# Fitting a nanobody to the strands of a DUF2442 protein

A surface built from β-strands poses a mixed chemical problem: a binder has to cover exposed aromatic and greasy side chains while satisfying the polar groups between them. The target here, a bacterial DUF2442 domain-containing protein, offers such a site, bordered by loops. No experiment stands behind the structures or binding outcomes below; all are predictions.

Target sequence: MNPRVKFVNPTNNYQLMLEFTNGEWGVYDCKHLLNDGAYQAWRDIDYFRQVTVADGTLKWPQQQTINPDTLYLDSHKQ

Starting nanobody: QVKLEESGGGLVQAGGSLRLSCAASERLSSRSSVAWFRQAPGAEREFVAVISWGNGITYYADSVKGRFTISRDNAKVTVYLQMNNLKREDTAVYFCAVILRPRRPLDEEKYDYWGQGTQVTVSS

Structure prediction before any mutation:
Amino acid sequence: MNPRVKFVNPTNNYQLMLEFTNGEWGVYDCKHLLNDGAYQAWRDIDYFRQVTVADGTLKWPQQQTINPDTLYLDSHKQ
Amino acid sequence: QVKLEESGGGLVQAGGSLRLSCAASERLSSRSSVAWFRQAPGAEREFVAVISWGNGITYYADSVKGRFTISRDNAKVTVYLQMNNLKREDTAVYFCAVILRPRRPLDEEKYDYWGQGTQVTVSS
């Protein structure tokens, strides 16, 4: 089972600094998802920054999420 | 015990540049991360930038992204902070710090060793 996210810090340029349950930190770049209709609400950067950690992954208020294995595997980790 | 020594601070006009250095007294493992923090007069210390020692992944505070660049020289066991387009709000004592094991880099209490700090003053 891949490590799960336990901390997130969003940036003003659609990146996320993450800490995982194994202690690794990394960066996940969300820019590629801005063209996906499921993430249209992210175009408001203040909305994007409302991300929280929930259920071993990331949740936004309108229930956008990222697959937890994708989040770990695609993050640029230390 | 890792000792960190910052250098390169000074007085610079707004719009100018400075390069800070942080030399470590001994080799760092690939599990280490090195960061810069800063503390302005009357303010709490704040995160500036971090680099992972092993693979060079970087992360920046929003206030400095695009203006500051963190880098490392493995052979000299030295981390640099190139500061361009300096603003009055960048005036602070800049501290280098190291985490020796994987941990969240934004929390200052996670850092194992700290330098003494170097003053950067940006005049108008």

Numbering is sequential along each chain, not an antibody scheme. At the start, the nanobody's CDR1 and CDR2 gather around target Trp25 and Gln78, CDR3 lies over target Phe7, Met17, Glu19 and Gly23, and framework Asp62 pairs with target Arg49. Every mutation is in the nanobody, and each mutant is built from and compared with the best design so far, the baseline.

## 1. What does p.Ile57Leu do?

The mutant is expected to be a stronger binder and becomes the baseline. In CDR2, Ile57 rests against target Trp25 and His76. Leucine keeps those contacts and adds target Val27 and Lys77. The two side chains are equally large, so the gain probably comes from shape: leucine branches farther from the backbone.

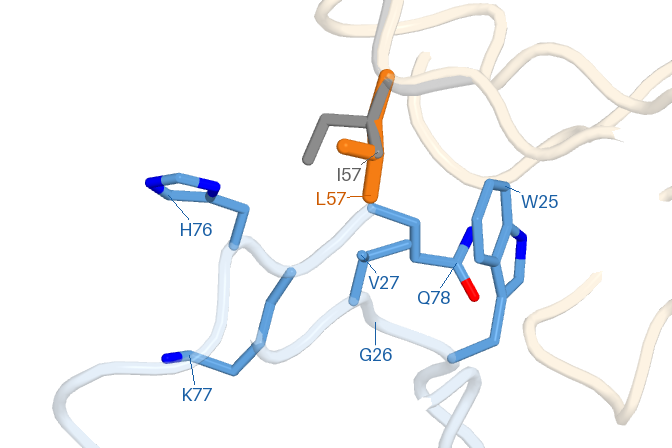
Close-up of p.Ile57Leu, with the old side chain gray, the new one orange, and target residues including Trp25, Val27, His76 and Lys77 blue. Throughout, dashed lines are the polar contacts of just the one model drawn; the discussion ignores those that don't recur across predictions.

## 2. How does p.Ser33Lys + p.Arg104Leu fare?

This pair is expected to hurt badly, and no reliable complex emerges. In the baseline, CDR1's Ser33 hydrogen-bonds to target Trp25, while CDR3's Arg104 touches target Phe7 and forms a salt bridge with target Glu19. Lysine may be too long for the first job, and leucine cannot supply the charge for the second.

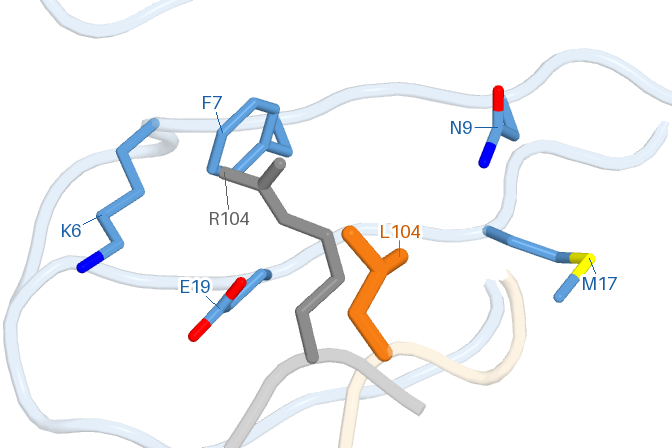
The p.Arg104Leu change near target Phe7, Met17 and Glu19.

## 3. What about p.Ser33Asn + p.Arg104Ala?

A much weaker binder is expected, again without a trustworthy pose. Asparagine can hydrogen-bond but is bulkier than serine beside target Trp25. Alanine removes most of the side chain that meets target Phe7 and Glu19. Either could be responsible.

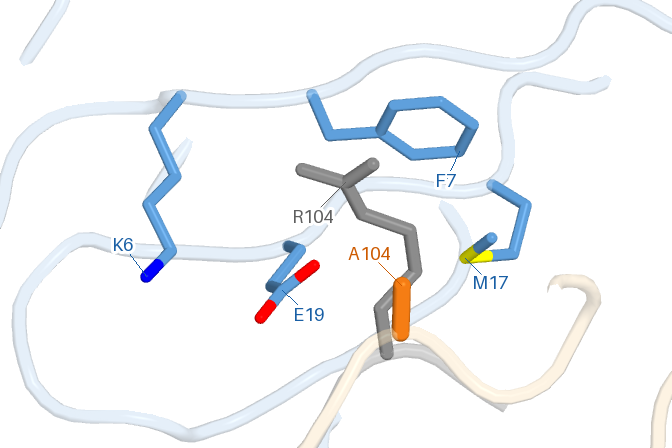
Target Phe7, Met17 and Glu19 around p.Arg104Ala.

## 4. Where does p.Arg104Asn + p.Glu108Leu lead?

The combination is expected to help, and both mutations join the baseline. Asn104 gives up the salt bridge but still lies against target Phe7 and Glu19, and its backbone still hydrogen-bonds to Glu19. The salt bridge therefore looks dispensable here. CDR3 position 108 has no lasting target contact as either glutamate or leucine. The contacts do not explain the gain, and neither mutation can claim it alone.

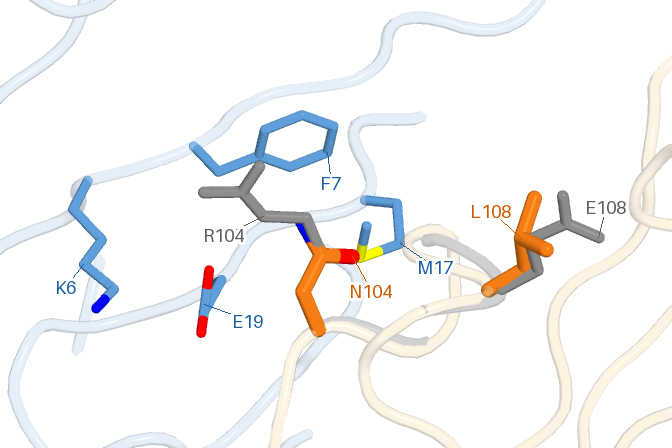
The p.Arg104Asn + p.Glu108Leu mutant, with target Phe7, Met17 and Glu19.

## 5. What happens with p.Pro102Asn + p.Leu106Tyr?

Expected binding falls sharply, and the binder's placement becomes uncertain. In CDR3, Pro102 sits against target Gly23 and Gln78, and Leu106 covers target Phe7, Asn9 and Met17. Losing proline may loosen the loop, while tyrosine's ring may not fit leucine's space.

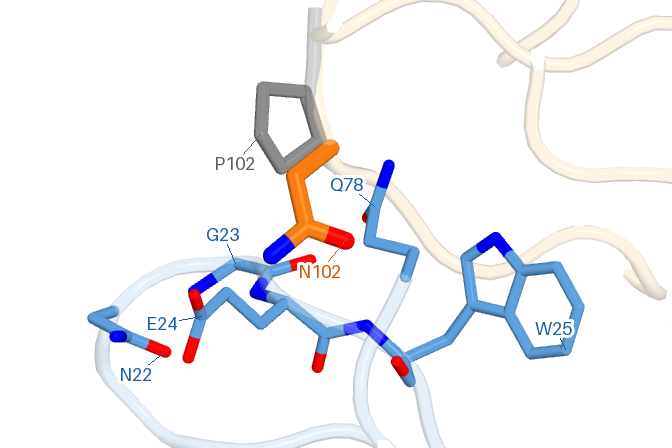
The p.Pro102Asn change laid onto the baseline pose, near target Gly23 and Gln78.

## 6. What comes of p.Leu57Tyr + p.Asn104Arg?

This mutant is expected to be a far weaker binder, with no dependable pose. Arg104 worked in earlier designs, so suspicion falls on Tyr57, whose ring may crowd target Trp25, Val27 and His76. Arginine now shares its loop with Leu108, however, so it cannot be cleared.

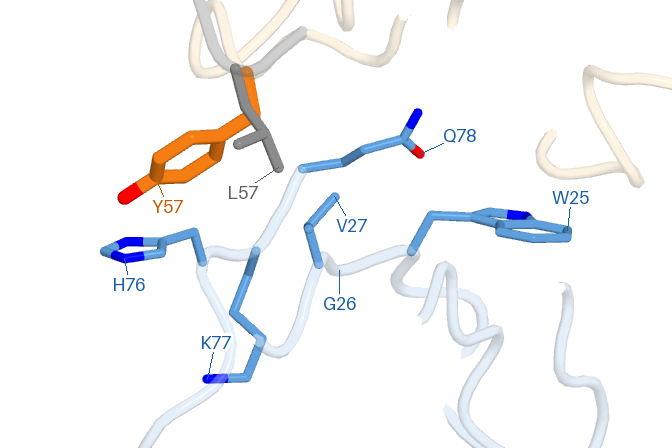
The p.Leu57Tyr change among target Trp25, Val27, His76 and Lys77.

## 7. How does p.Leu57Asn + p.Pro105Thr compare?

These mutations are expected to hurt severely, leaving the pose unresolved. Asparagine puts a polar amide where leucine covers target Trp25 and Val27. Threonine replaces the CDR3 proline ring that lies on target Met17 and Trp25. Both plausibly make a poorer cover for this greasy patch.

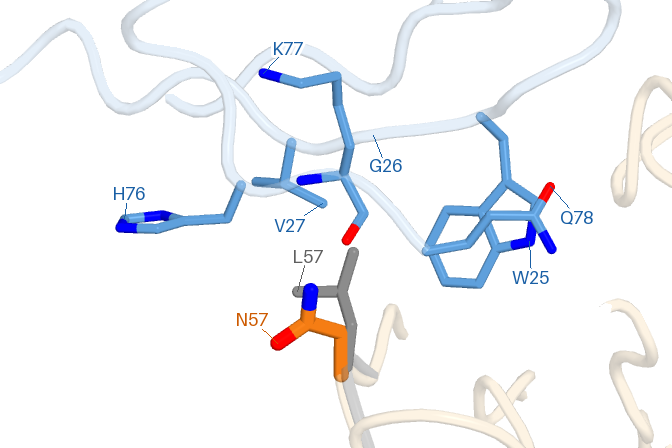
The p.Leu57Asn change overlaid on the baseline pose, beside target Trp25, Val27 and His76.

## 8. Does p.Asn55Leu + p.Tyr59Trp change the picture?

The result is expected to be a much weaker binder that finds no convincing position. In CDR2, Asn55 hydrogen-bonds to the backbone of target Lys77. Tyr59 hydrogen-bonds to target Asn9 and lies across target Thr11, Met17, Trp25 and Val27. Both replacements alter the polar contacts, but tryptophan's added bulk could be the trouble too.

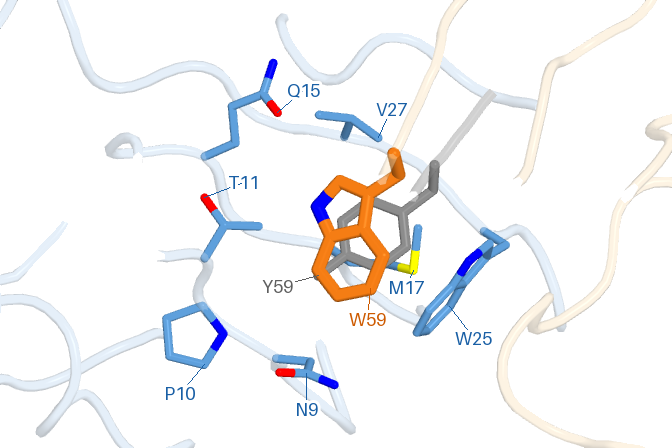
The p.Tyr59Trp change with target Asn9, Thr11, Met17, Trp25 and Val27.

## 9. What is the effect of p.Arg31His + p.Asn104Asp?

A large loss of binding is expected, and the complex is not reliably modelled. CDR1's Arg31 bonds to target Gln78 through its backbone, which histidine could in principle also do. Aspartate puts a negative charge beside target Glu19, making repulsion a plausible but unproven cause.

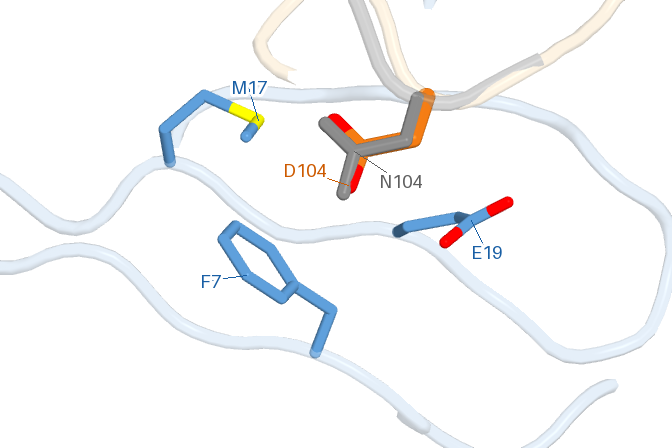
The p.Asn104Asp change placed on the baseline pose, near target Phe7 and Glu19.

## 10. And p.Leu57Ile + p.Asn104Gly?

Together they are expected to hurt greatly, and no firm pose results. Isoleucine restores the starting residue, which reached less of the target but did support a complex. Glycine removes the side chain next to target Phe7 and Glu19 and frees the backbone, which may account for the further damage.

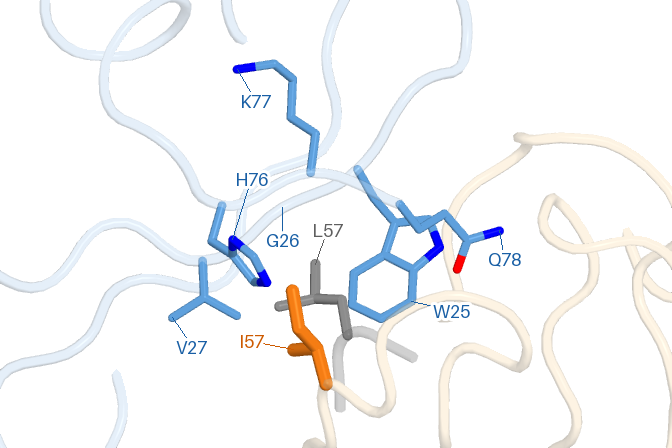
Target Trp25, Val27, His76 and Lys77 around p.Leu57Ile.

## 11. What does p.Ser33Ile do alone?

It is expected to make a far weaker binder. Isoleucine touches target Trp25 but cannot make serine's hydrogen bond. The effects spread: nanobody Pro102 loses contact with target Gly23, and nanobody Arg103 loses its backbone hydrogen bond to that glycine. New contacts from nanobody Leu57 to target Gln78 and from nanobody Asn104 to target Glu19 do not compensate. A small hydroxyl at 33 seems to help seat CDR3 as well.

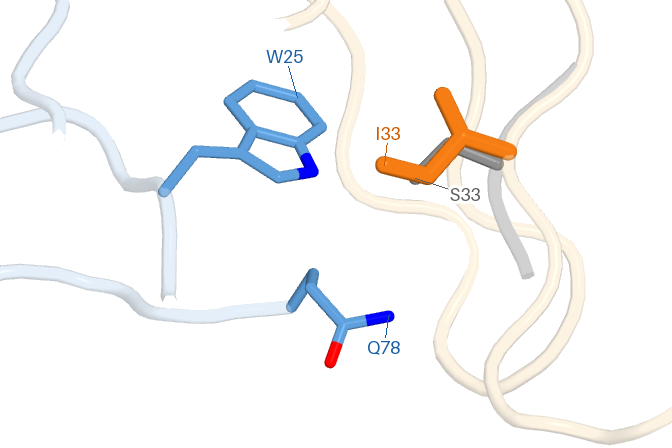
The p.Ser33Ile change beside target Trp25 and Gln78.

## 12. How does p.Arg31Met + p.Pro105Leu turn out?

Much weaker binding is expected, with no credible pose. Methionine drops a positive charge but keeps the backbone that bonds to target Gln78. Leucine is greasy enough for target Met17 and Trp25, yet lacks proline's compact, backbone-locking ring. That shape may matter, though the pair does not isolate it.

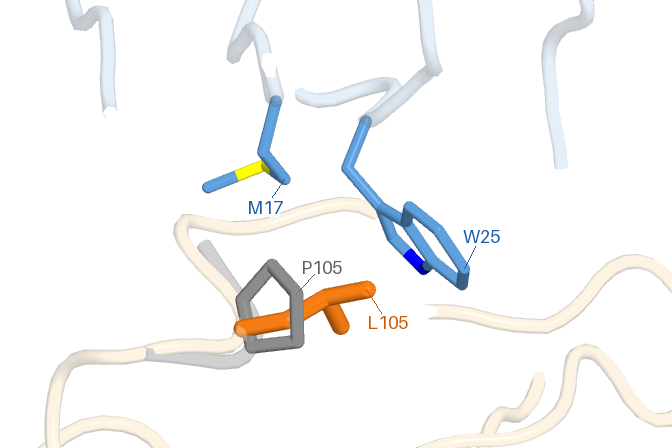
The p.Pro105Leu change superimposed on the baseline pose, by target Met17 and Trp25.

## 13. What follows from p.Leu57Met + p.Pro105Ile?

This mutant is expected to bind far more weakly, and its placement is unreliable. Both newcomers are hydrophobic, like the residues they replace around target Trp25. But methionine is more flexible than leucine, and isoleucine cannot restrain the loop as proline does. Greasiness alone appears insufficient.

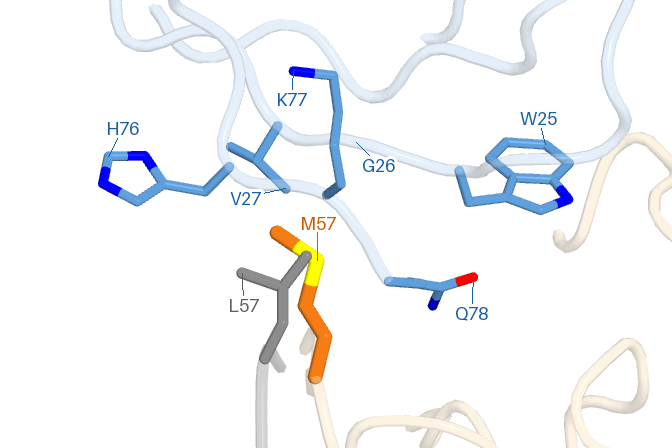
The p.Leu57Met change near target Trp25, Val27, His76 and Lys77.

## 14. What does p.Asn104Thr do on its own?

The mutation is expected to hurt substantially. Threonine still touches target Glu19, but the contact with target Phe7 and the backbone hydrogen bond to Glu19 both disappear. Arginine and asparagine each keep these. Threonine branches right beside the backbone, which may shift this stretch of CDR3 out of alignment.

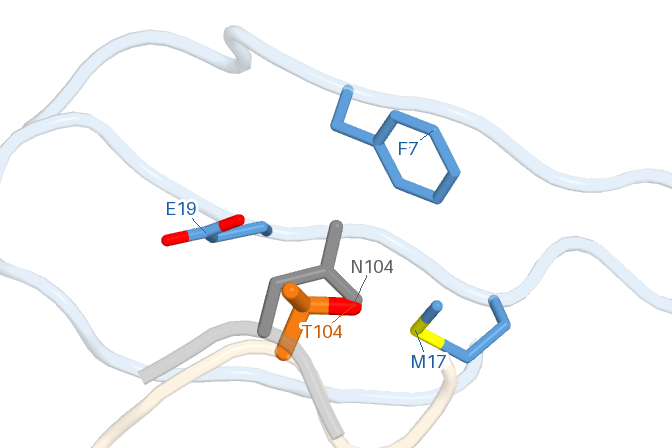
The p.Asn104Thr change with target Phe7, Met17 and Glu19.

## 15. Where does p.Val50Met + p.Thr58Ser land?

It is expected to be a much weaker binder, with no settled pose. In CDR2, Val50 presses against target Trp25, whereas Thr58 only grazes target Trp25 and Val27. Crowding by the longer methionine is the likelier explanation, although serine could also unsettle the nanobody's own strand.

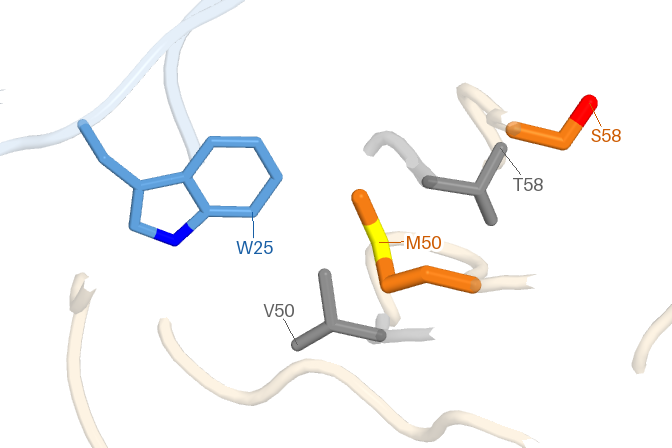
The p.Val50Met + p.Thr58Ser mutant beside target Trp25.

## 16. How about p.Tyr59Val + p.Asn104Arg?

The expected affinity drops steeply, and no pose can be trusted. Valine has neither tyrosine's hydroxyl for target Asn9 nor its broad ring for target Thr11, Met17, Trp25 and Val27. Lost coverage is a reasonable suspect, though the return of Arg104 may contribute.

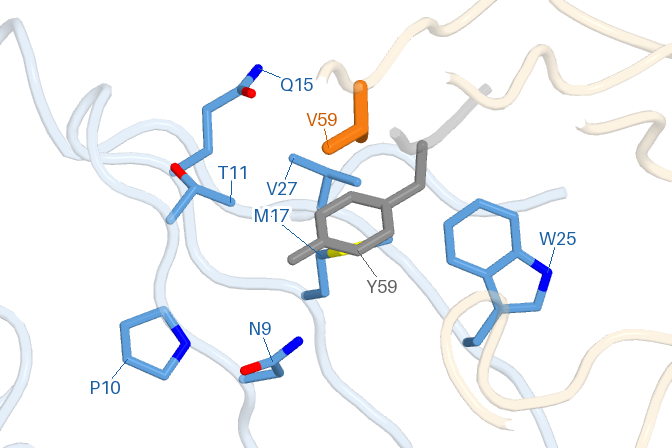
The p.Tyr59Val change facing target Asn9, Thr11, Met17, Trp25 and Val27.

## 17. What does p.Ser32Val + p.Asn55Asp bring?

The pair is expected to hurt heavily, and the pose is left in doubt. CDR1's Ser32 only brushes target Gln78, so contacts say little about valine there. Aspartate replaces Asn55's amide with a charge that may sit poorly against the backbone of target Lys77.

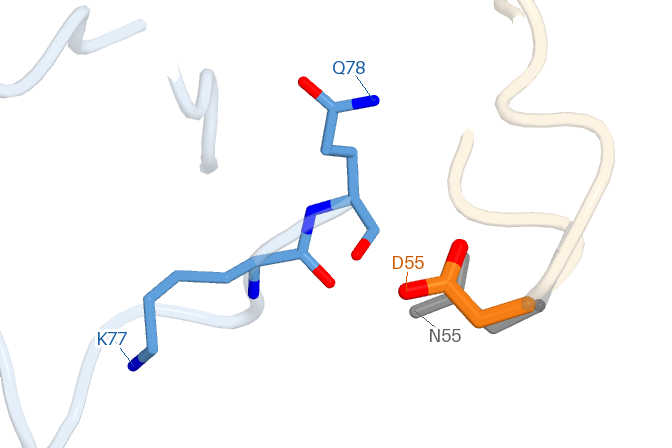
The p.Asn55Asp change laid over the baseline pose, near target Lys77 and Gln78.

## 18. What happens with p.Asn55Ala + p.Tyr59Phe?

A stronger binder is expected, and this mutant becomes the baseline. Ala55 only skims target Lys77 and Gln78, giving up asparagine's hydrogen bond. Phe59 loses the hydrogen bonds to target Asn9 but keeps the ring against target Thr11, Met17, Trp25 and Val27. Nanobody Lys65 also loses its bond to target Gln15.

Meanwhile, nanobody Ser52 gains contact with target Trp25, and nanobody Leu57 extends to target Gly26 and Gln78. Trimming polar groups may let CDR2 settle closer, though the credit cannot be split between the mutations.

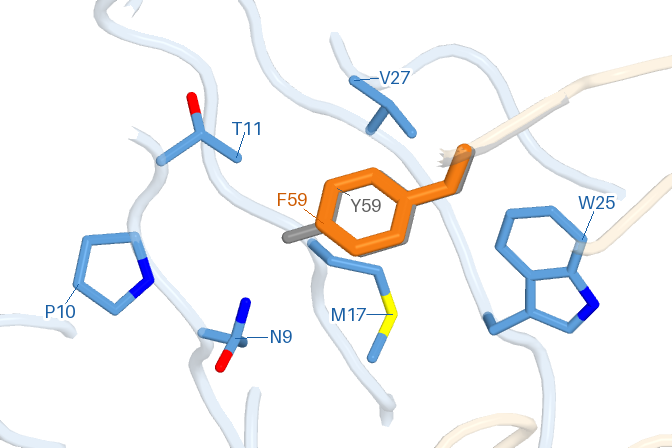
The p.Tyr59Phe change among target Asn9, Thr11, Met17, Trp25 and Val27.

## 19. How does p.Ser33Gln + p.Ser52Ile fare?

These mutations are expected to give a far weaker binder, without a reliable complex. Ser33 hydrogen-bonds to target Trp25, and CDR2's Ser52 fits against target Trp25 and Gln78. Both replacements are larger and may hold the nanobody away from the tryptophan.

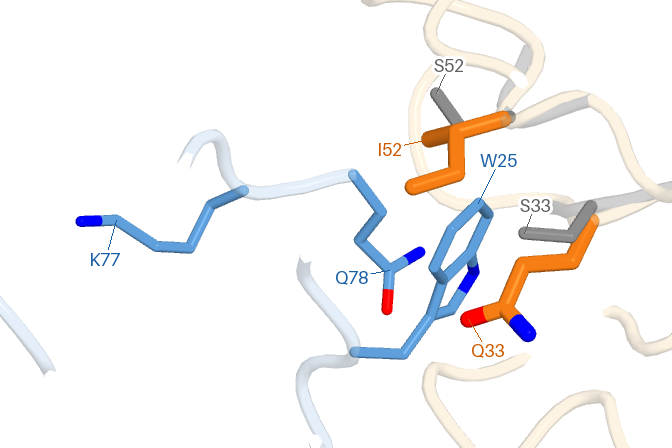
The p.Ser33Gln + p.Ser52Ile mutant laid onto the baseline pose, with target Trp25, Lys77 and Gln78.

## What this target wants from a binder

The best design is mutant 18, carrying p.Asn55Ala + p.Ile57Leu + p.Tyr59Phe + p.Arg104Asn + p.Glu108Leu. It is expected to be a far stronger binder than the start, and its interface is predicted with confidence.

Final sequence: QVKLEESGGGLVQAGGSLRLSCAASERLSSRSSVAWFRQAPGAEREFVAVISWGAGLTFYADSVKGRFTISRDNAKVTVYLQMNNLKREDTAVYFCAVILRPRNPLDLEKYDYWGQGTQVTVSS

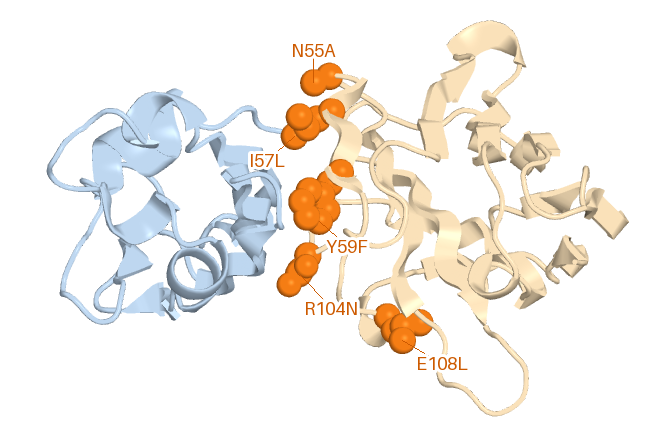
The final complex, with the target pale blue, the nanobody pale orange, and side chains that differ from the start as orange spheres.

The predictions favor close, shape-matched packing around target Trp25 and its neighbors Met17 and Val27. On the nanobody, that means leucine at 57, an aromatic ring at 59 (phenylalanine, paired with alanine at 55), and the compact Val50, Ser52 and Pro105. Position 33 favors a small hydrogen-bonding serine.

In CDR3, the favored designs keep backbone hydrogen bonds from nanobody Arg103 to target Gly23 and from nanobody Asn104 to target Glu19, flanked by the packing of Pro102 and Leu106. Nanobody Arg31 and Asp62 retain their bonds to target Gln78 and to target Asn12 and Arg49, respectively. The salt bridge to target Glu19 and the hydrogen bonds to target Asn9 appear expendable.

The predictions most clearly disfavor isoleucine at nanobody position 33 and threonine at 104. They also argue against extra bulk near target Trp25, replacing the CDR3 prolines, and acidic residues at 55 or 104, though those warnings rest on paired mutations.